# Designing a minibinder for an ACB domain

How can a small helical protein cover a greasy patch while accommodating the charges around it? This is the chemical problem posed by the target, a eukaryotic ACB domain-containing protein. Its helices present valine, leucine and tyrosine side chains among lysines and acidic residues, whose charged tips are costly to bury without a partner.

Target sequence: MAQNFELAAEEVKSFVDKLNDQTKLQIYGLYKQATVGDVNIGKPGILDQKGRAKWDAWNANKGKSTEQAKTEYVQVVKANAPADIAKNL

Starting binder, 63 residues: QEESEESKEKKIMKKLSKFIAKVAAKTGKSESELLSKFAGMNPSELEGMSENDLFFLYMFYVA

In silico complex, binder last:
Amino acid sequence: MAQNFELAAEEVKSFVDKLNDQTKLQIYGLYKQATVGDVNIGKPGILDQKGRAKWDAWNANKGKSTEQAKTEYVQVVKANAPADIAKNL
Amino acid sequence: QEESEESKEKKIMKKLSKFIAKVAAKTGKSESELLSKFAGMNPSELEGMSENDLFFLYMFYVA
């Protein structure tokens, strides 16, 4: 069910500072797949390591439908959220 | 049609200010602290950014 996608995207703003880099990248990649679809830009050059990591995280979701990406996004946000937020996702 | 740099910067700062207020409310951080972390950025880099674009910029480069 993808109807909690917008709620999850809003709620994650309240605890984003507590997330590790791997989880941030996972959230980013799923969000891009859900809202844009398959990666539509070229991979950044080696001097832009953050850009390359973001691209890889997005590209890792290539082929997922909008609904699948939204569902996975909610699952990741829920798994990392404080209990009072997670119970509503 | 060309818009002045001051007008473009004012629009960008208004959007950024709204975003910062939301993040401050959700995280408990001070608005001035958050604003200072964006202060060194070129306004043209922020032009056209949505709230979600600003959030990801915050998540990866500010937080």
């Amino acid at each position: 069910m993808a109807q909690n996608f917008e709620l999850a995207a809003e709620e994650v703003k309240s605890f984003v500072d507590k997330l590790n880099d791997q989880t941030k990248l996972q959230i980013y990649g799923l969000y891009k797949q859900a809202t844009v679809g398959d990666v539509n830009i070229g991979k950044p050059g080696i001097l832009d390591q953050k850009g390359r990591a973001k691209w890889d995280a997005w590209n890792a979701n290539k082929g997922k439908s909008t609904e699948q990406a939204k569902t996975e996004y909610v699952q990741v946000v829920k798994a990392n959220a404080p209990a009072d937020i997670a119970k509503n996702l | 049609q060309e818009e002045s740099e001051e007008s473009k910067e004012k629009k960008i700062m208004k959007k950024l200010s709204k975003f910062i207020a939301k993040v401050a409310a959700k995280t408990g951080k001070s608005e001035s602290e958050l604003l200072s972390k964006f202060a060194g950025m070129n306004p043209s880099e922020l032009e056209g950014m949505s709230e979600n674009d600003l959030f990801f910029l915050y998540m990866f480069y500010v937080a």

Every verdict on binding here comes from a prediction, and the structures too are computed rather than measured. Each round changes the parent sequence, meaning the best design so far, and is compared with it. Residues belong to the binder unless identified as the target's.

## Helix 3 and the flanking contacts

Problem 1. What follows from p.Asn52Gly and p.Tyr58Arg, both in helix 3?

Solution. The variant ranks worse and cannot be placed reliably on the target. In the parent sequence, Asn52 hydrogen-bonds to target Tyr31, while Tyr58 lies against target Val16 and Asp17, hydrogen-bonding to the latter. Glycine removes a side chain and tends to loosen helices, which may contribute, but either change could be responsible.

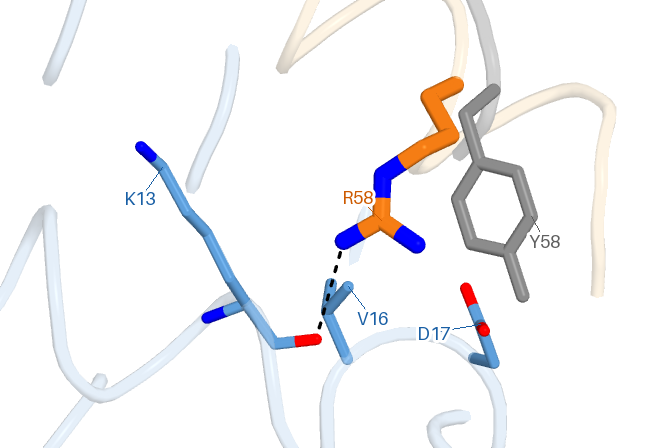
The change p.Tyr58Arg, with the old side chain in gray, the new one in orange and target Lys13, Val16 and Asp17 in blue. The close-ups each come from a single predicted structure, whose polar contacts are dashed; the text goes by what most predictions agree on, which may be fewer bonds.

Problem 2. How do p.Thr27Ser in helix 1, p.Lys29Met and p.Met41Leu in loops, and p.Met59Leu in helix 3 fare together?

Solution. They come out behind in the prediction, with the pose uncertain. Methionine cannot reproduce the salt bridge from Lys29 to target Asp17, and branched leucine may fit poorly where flexible Met59 meets target Val16 and Lys24. Thr27 has only glancing contacts to lose, and Met41 no steady ones.

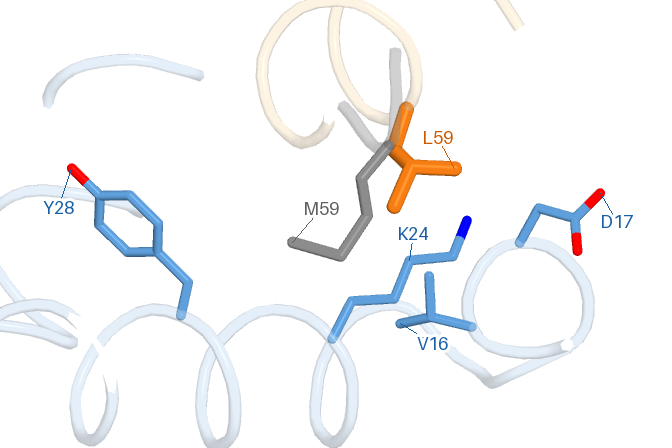
The change p.Met59Leu beside target Val16, Asp17, Lys24 and Tyr28.

Problem 3. Helix 3 receives p.Glu51Gln, p.Phe55Ala, p.Phe60Thr and p.Tyr61Phe. What is the effect?

Solution. The set is predicted to be damaging, and no dependable complex emerges. Phe55 normally covers target Val12, Lys13 and Val16; Phe60 nestles among target Lys24, Leu25, Tyr28 and Lys54; and Tyr61 touches target Lys50. Losing the rings at 55 and 60 probably outweighs any relief of repulsion between Glu51 and target Glu10.

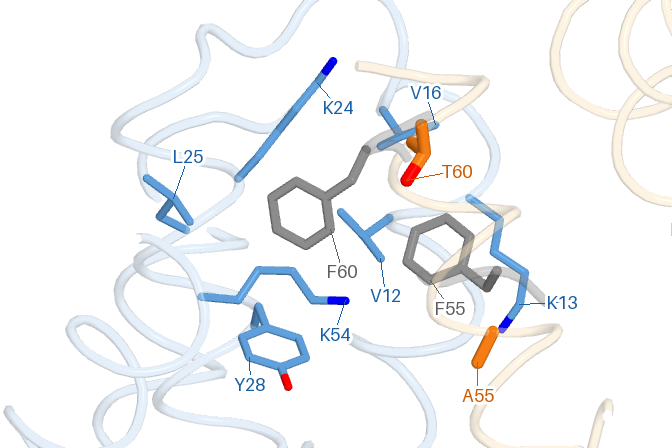
The changes p.Phe60Thr and p.Phe55Ala, overlaid on the parent pose near target Val12, Val16, Leu25 and Tyr28.

Problem 4. Where does a variant with p.Thr27His, p.Phe56Tyr, p.Tyr58Lys and p.Tyr61Asp rank?

Solution. It ranks about level, so the changes are predicted to be tolerated but are not carried forward. The pose shifts. His27 hydrogen-bonds to target Glu10, and Asp61 forms a salt bridge with target Lys54. The ring at 56 stays against target Tyr31 but trades contact with target Tyr28 for a hydrogen bond to target Tyr73. Meanwhile, position 58 loses its steady contacts and Lys22 its salt bridge to target Glu10. Gains and losses appear to cancel.

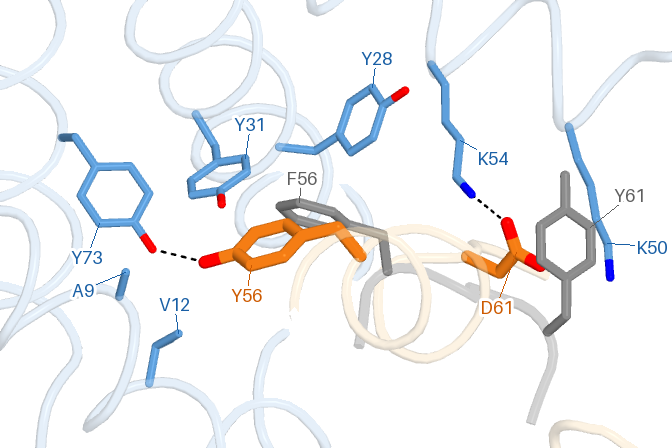
The changes p.Phe56Tyr and p.Tyr61Asp with target Tyr28, Tyr31, Lys50, Lys54 and Tyr73.

## The charged rim and the nonpolar center

Problem 5. What happens with p.Lys26Gln in helix 1 and p.Glu51Phe in helix 3?

Solution. The pair ranks worse, leaving the binder's placement in doubt. Lys26 lies along target Glu10, Lys13 and Ser14 and pairs its charge with that glutamate. Neutral glutamine cannot keep the salt bridge, a plausible cost, though the new ring in polar surroundings at 51 may also matter.

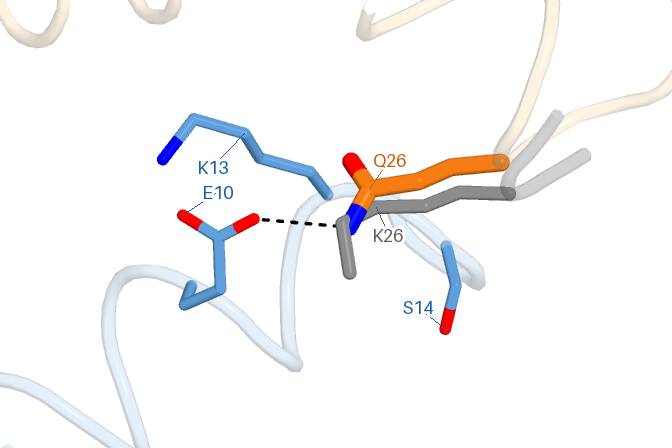
The change p.Lys26Gln beside target Glu10, Lys13 and Ser14.

Problem 6. How does the design respond to p.Asn52Asp with p.Met59Leu?

Solution. It falls behind in the prediction and has no well-defined pose. Aspartate puts a charge where a neutral amide meets target Tyr31, and leucine alters the shape facing target Val16 and Lys24. Similar size is apparently not enough at one or both positions.

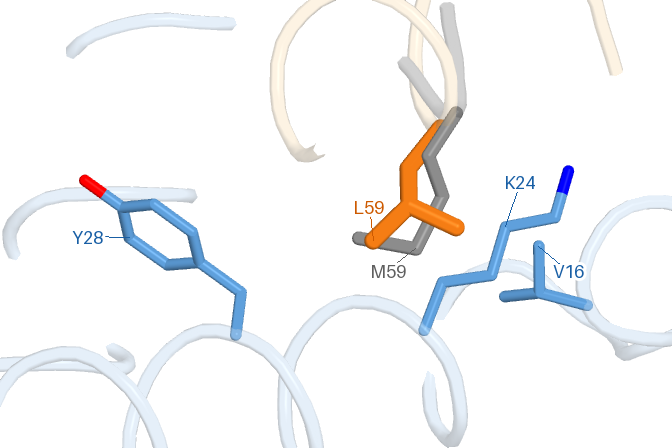
The change p.Met59Leu with target Val16, Lys24 and Tyr28.

Problem 7. What do two arginines, p.Lys26Arg and p.Glu51Arg, do?

Solution. Together they are predicted to be damaging. Charge alone suggests otherwise, since position 26 stays positive and position 51 would stop repelling target Glu10. With no trustworthy pose, the contacts do not explain the result.

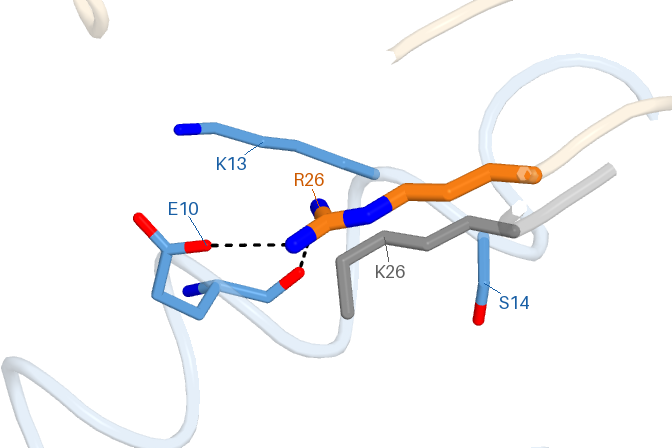
The change p.Lys26Arg near target Glu10, Lys13 and Ser14.

Problem 8. How do the aromatic changes p.Phe55Trp and p.Phe60Tyr compare with the parent sequence?

Solution. They rank worse, and the docking becomes uncertain. Tryptophan may be too bulky against target Val12 and Val16, or the tyrosine hydroxyl may be awkward to bury near target Leu25 and Tyr28. The starting design remains the parent sequence.

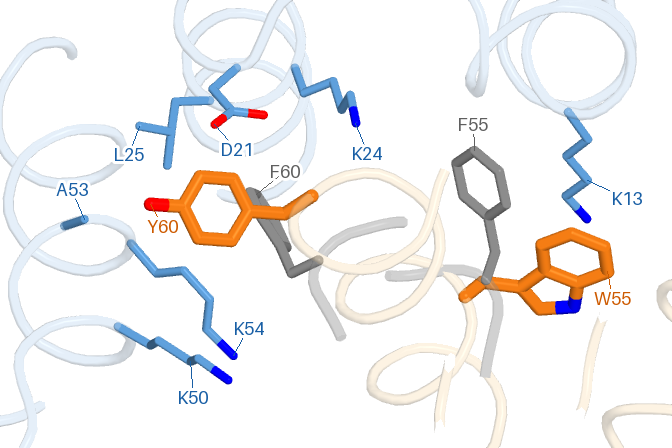
The changes p.Phe60Tyr and p.Phe55Trp with target Lys13, Lys24, Leu25, Lys50 and Lys54.

## Where helices 1 and 3 meet the target

Problem 9. Helix 1 takes p.Val23Leu and p.Thr27Leu. What results?

Solution. The variant comes out far ahead in the prediction and becomes the parent sequence. The direct contacts are modest: Leu23 now grazes target Lys13, and Leu27 adds target Val16 to the light contacts threonine makes. Elsewhere, Tyr61 gains contact with target Lys54, while target Glu10 loses both its salt bridge to Lys22 and its unfavorable closeness to Glu51. Leucine favors helices more than valine or threonine does, so the pair may steady helix 1, but the contacts alone hardly explain so large a gain.

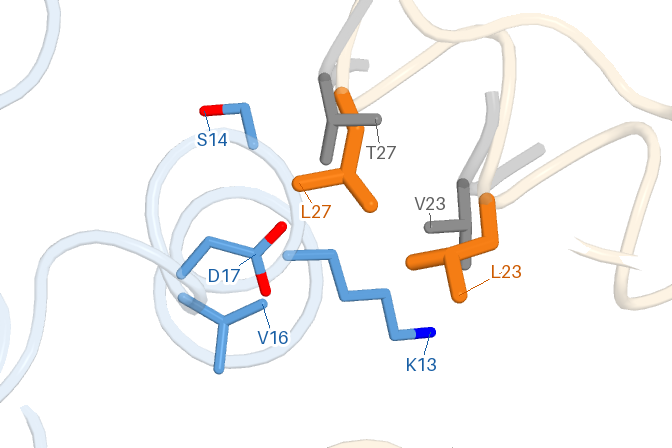
The changes p.Thr27Leu and p.Val23Leu beside target Lys13, Ser14, Val16 and Asp17.

Problem 10. What comes of p.Leu27Tyr, p.Phe55Ile, p.Met59Ser and, at the chain's end, p.Ala63Leu?

Solution. The combination ranks far worse, with no reliable placement. Serine is short and polar where Met59 reaches target Val16 and Lys24, and isoleucine lacks the broad face of Phe55. Lost nonpolar contact is a likely cause, though added bulk at 27 and 63, both near target Asp17, could contribute.

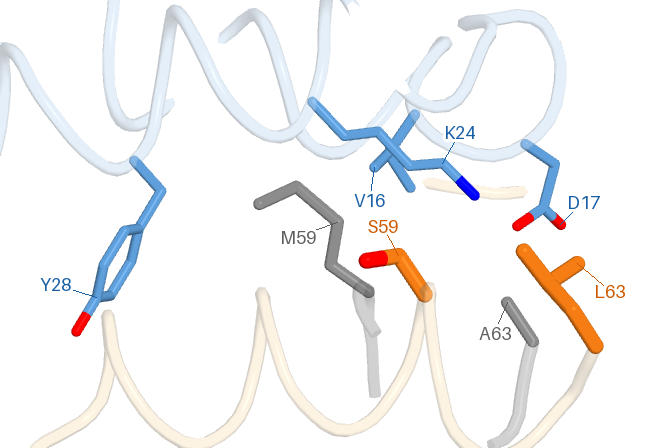
The changes p.Met59Ser and p.Ala63Leu, overlaid on the parent pose with target Val16, Asp17, Lys24 and Tyr28.

Problem 11. How does the set p.Lys29Arg, p.Phe55Met, p.Phe56Leu and p.Phe60Tyr fare?

Solution. It is predicted to be severely damaging, and the complex is unresolved. Arginine retains the charge facing target Asp17, but positions 55 and 56 lose their rings and 60 gains a hydroxyl. Shape may matter as well as greasiness, for instance where flat Phe56 meets target Tyr28 and Tyr31.

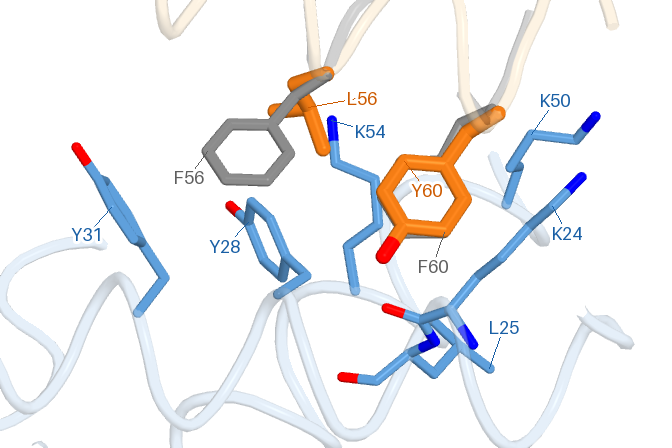
The changes p.Phe60Tyr and p.Phe56Leu, superimposed on the parent pose near target Leu25, Tyr28 and Tyr31.

Problem 12. What is expected from p.Tyr58Gly with p.Phe60Leu?

Solution. This pair lands far behind in the prediction, without a convincing pose. Glycine removes the side chain that meets target Val16 and Asp17 and may weaken helix 3. Leucine probably fills less of the space between target Lys24, Leu25, Tyr28 and Lys54.

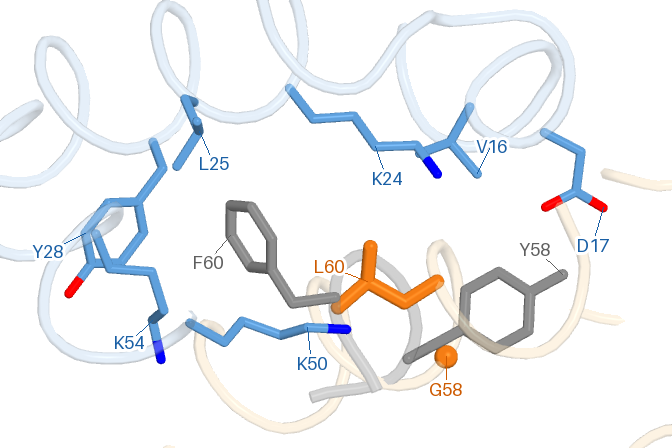
The changes p.Phe60Leu and p.Tyr58Gly, overlaid on the parent pose with target Val16, Asp17, Leu25 and Tyr28.

Problem 13. Where do p.Asn52Val and p.Met59Gln leave the design?

Solution. It ranks far worse, and its orientation is unclear. Valine replaces the amide beside target Tyr31 with a branched group less suited to it, perhaps. Glutamine has roughly methionine's length, but its polar tip may be a poor partner for target Val16 and the hydrocarbon stem of target Lys24.

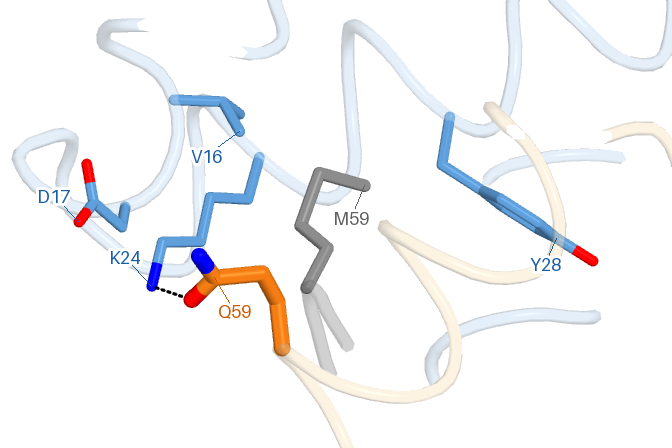
The change p.Met59Gln near target Val16, Asp17, Lys24 and Tyr28.

## Around the target's tyrosines

Problem 14. What is the joint effect of p.Lys26Thr, p.Leu27Val, p.Phe56Trp and p.Phe60Gln?

Solution. The variant comes out far behind in the prediction and finds no settled position. It gives up the charge that pairs with target Glu10, shortens Leu27, enlarges the ring against target Tyr28 and Tyr31, and makes position 60 polar. Any of these could account for the loss.

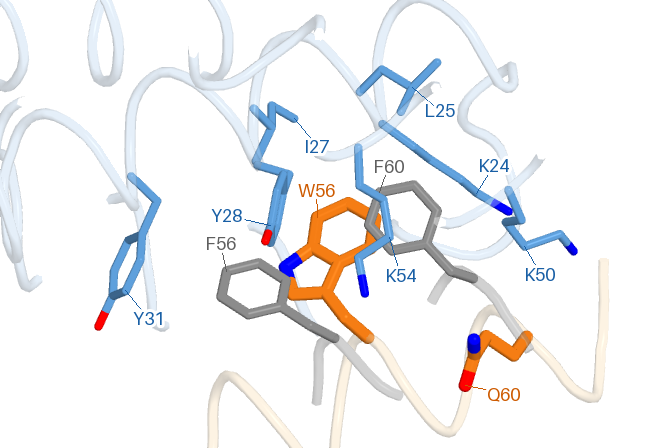
The changes p.Phe60Gln and p.Phe56Trp, superimposed on the parent pose with target Leu25, Ile27, Tyr28 and Tyr31.

Problem 15. How do p.Lys26Ser and p.Phe56Glu rank?

Solution. They rank far worse, yielding no credible arrangement. Serine cannot form the salt bridge to target Glu10, and glutamate offers a charge where target Tyr28 and Tyr31 had an aromatic partner. Stripping water from that carboxylate is probably costly.

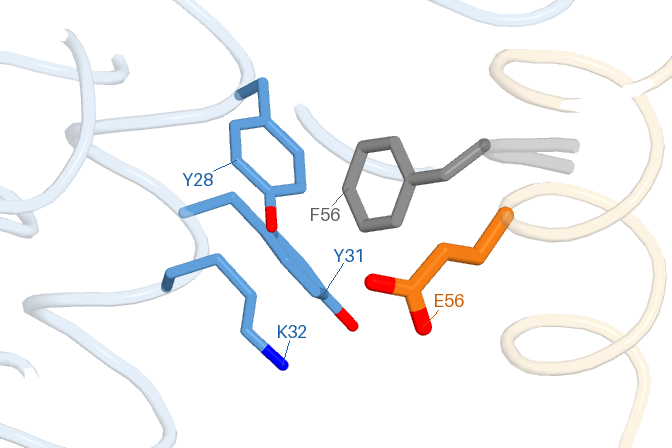
The change p.Phe56Glu beside target Tyr28, Tyr31 and Lys32.

Problem 16. What happens when helix 3 carries p.Asn52Gln and p.Val62Ile?

Solution. The pair is predicted to be advantageous, and both changes enter the parent sequence. Gln52 still rests against target Tyr31 but lacks asparagine's hydrogen bond to it, so that bond appears dispensable. Position 62 has no steady target contact before or after, and Tyr61 loses its contact with target Lys54. The contacts do not explain the gain; a more stable helix is one possibility.

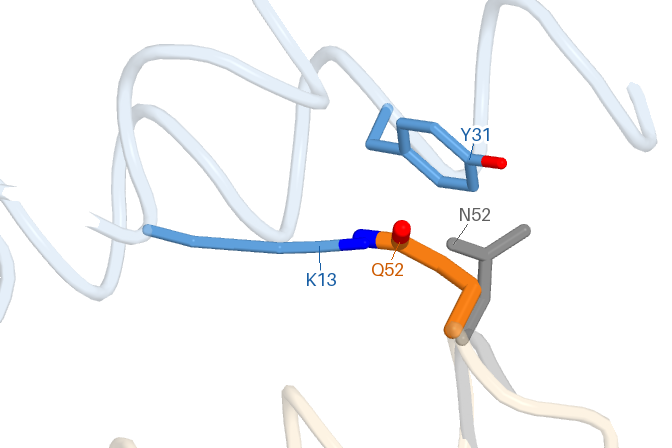
The change p.Asn52Gln with target Lys13 and Tyr31.

Problem 17. What follows from p.Leu27Met, p.Phe55Ser, p.Met59Arg and p.Phe60Leu?

Solution. The design drops far behind in the prediction and cannot be docked with confidence. Besides altering the light contact at 27, the round removes two rings and introduces a charge along the face covering target Val12, Val16 and Leu25. This probably dismantles much of the nonpolar center.

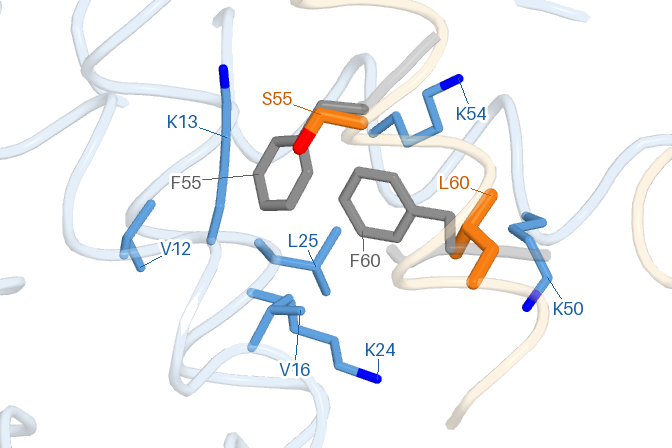
The changes p.Phe60Leu and p.Phe55Ser, overlaid on the parent pose near target Val12, Val16, Lys24 and Leu25.

Problem 18. How does p.Leu23Ala combined with p.Gln52Asp fare?

Solution. It is predicted to be highly damaging, with the pose left in doubt. Alanine trims a leucine that skims target Lys13 and may support the binder's fold. Aspartate by target Tyr31 accompanies a loss, as in round 6, hinting that an acid is unwelcome there, although neither round isolates it.

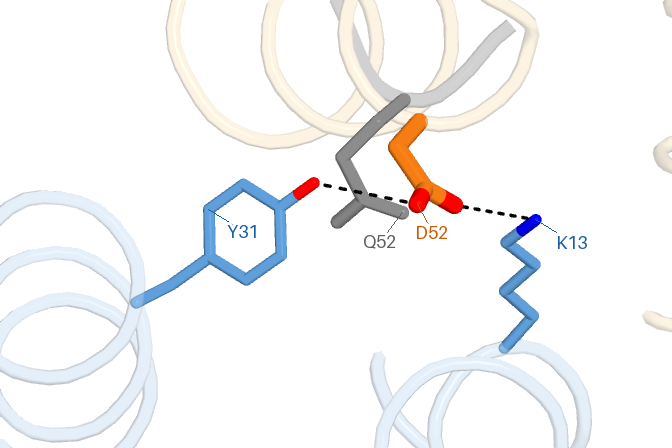
The change p.Gln52Asp beside target Lys13 and Tyr31.

## Behind the contact face

Problem 19. What is the effect of p.Glu9Met and p.Phe19Leu in helix 1, p.Leu35Phe in helix 2 and p.Ser44Asp in a loop?

Solution. The variant ranks better, and all four changes are kept. None of these positions touches the target steadily, before or after. Yet Leu27 now settles against target Lys13, and Glu51 forms a salt bridge with it. On the other side of the balance, Lys26 approaches that same positive charge, and Met59 loses a backbone hydrogen bond to target Lys24. The benefit is presumably indirect, perhaps through adjusted packing of the binder's helices.

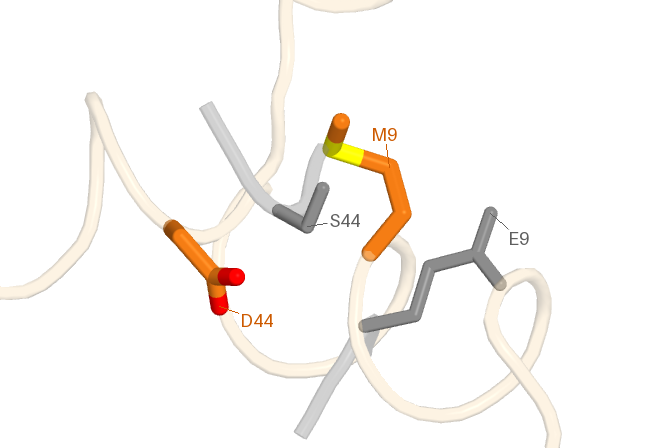
The changes p.Glu9Met and p.Ser44Asp, with the previous binder overlaid on the new pose.

## The whole interface

The best design combines the changes of rounds 9, 16 and 19. It ranks far better than the start, and its interface is predicted with confidence.

Its sequence: QEESEESKMKKIMKKLSKLIAKLAAKLGKSESELFSKFAGMNPDELEGMSEQDLFFLYMFYIA

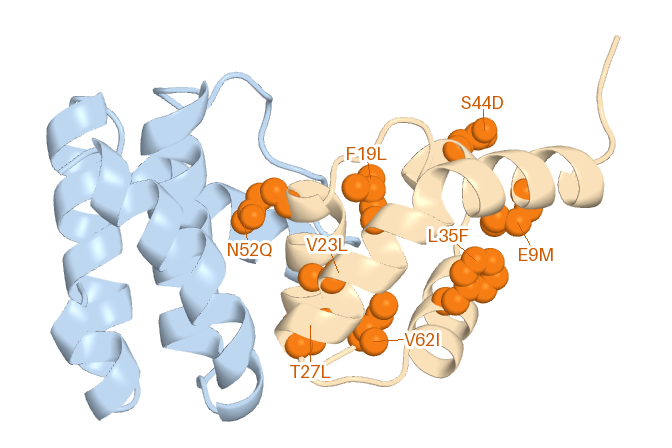
The final complex, with the target in pale blue, the binder in pale orange and side chains that differ from the start as orange spheres.

The predictions favor a largely aromatic face on helix 3: Phe55 over target Val12, Lys13 and Val16, Phe56 against target Tyr28 and Tyr31, and Phe60 among target Lys24, Leu25, Tyr28 and Lys54. Flexible, nonpolar Met59 spans target Val16 and Lys24. Tyr58 and Tyr61 meet target Asp17 and Lys50 respectively, though both can be replaced in one shifted pose, which also accepts tyrosine at 56.

Around this center, the favored design pairs Lys26 with target Glu10, Lys29 with target Asp17, and Glu51 with target Lys13. A neutral amide suits position 52, where glutamine touches target Tyr31 and, in the final model, hydrogen-bonds to target Lys13. Leucines at 23 and 27 together bring the largest predicted gain, and positions away from the target also merit attention.

The predictions disfavor variants that shrink the central rings, put charged or small polar groups in the nonpolar center, place glycine in helix 3 or remove the lysines at 26 and 29. Because every round combines changes, these preferences are firmer for the combinations than for any single residue.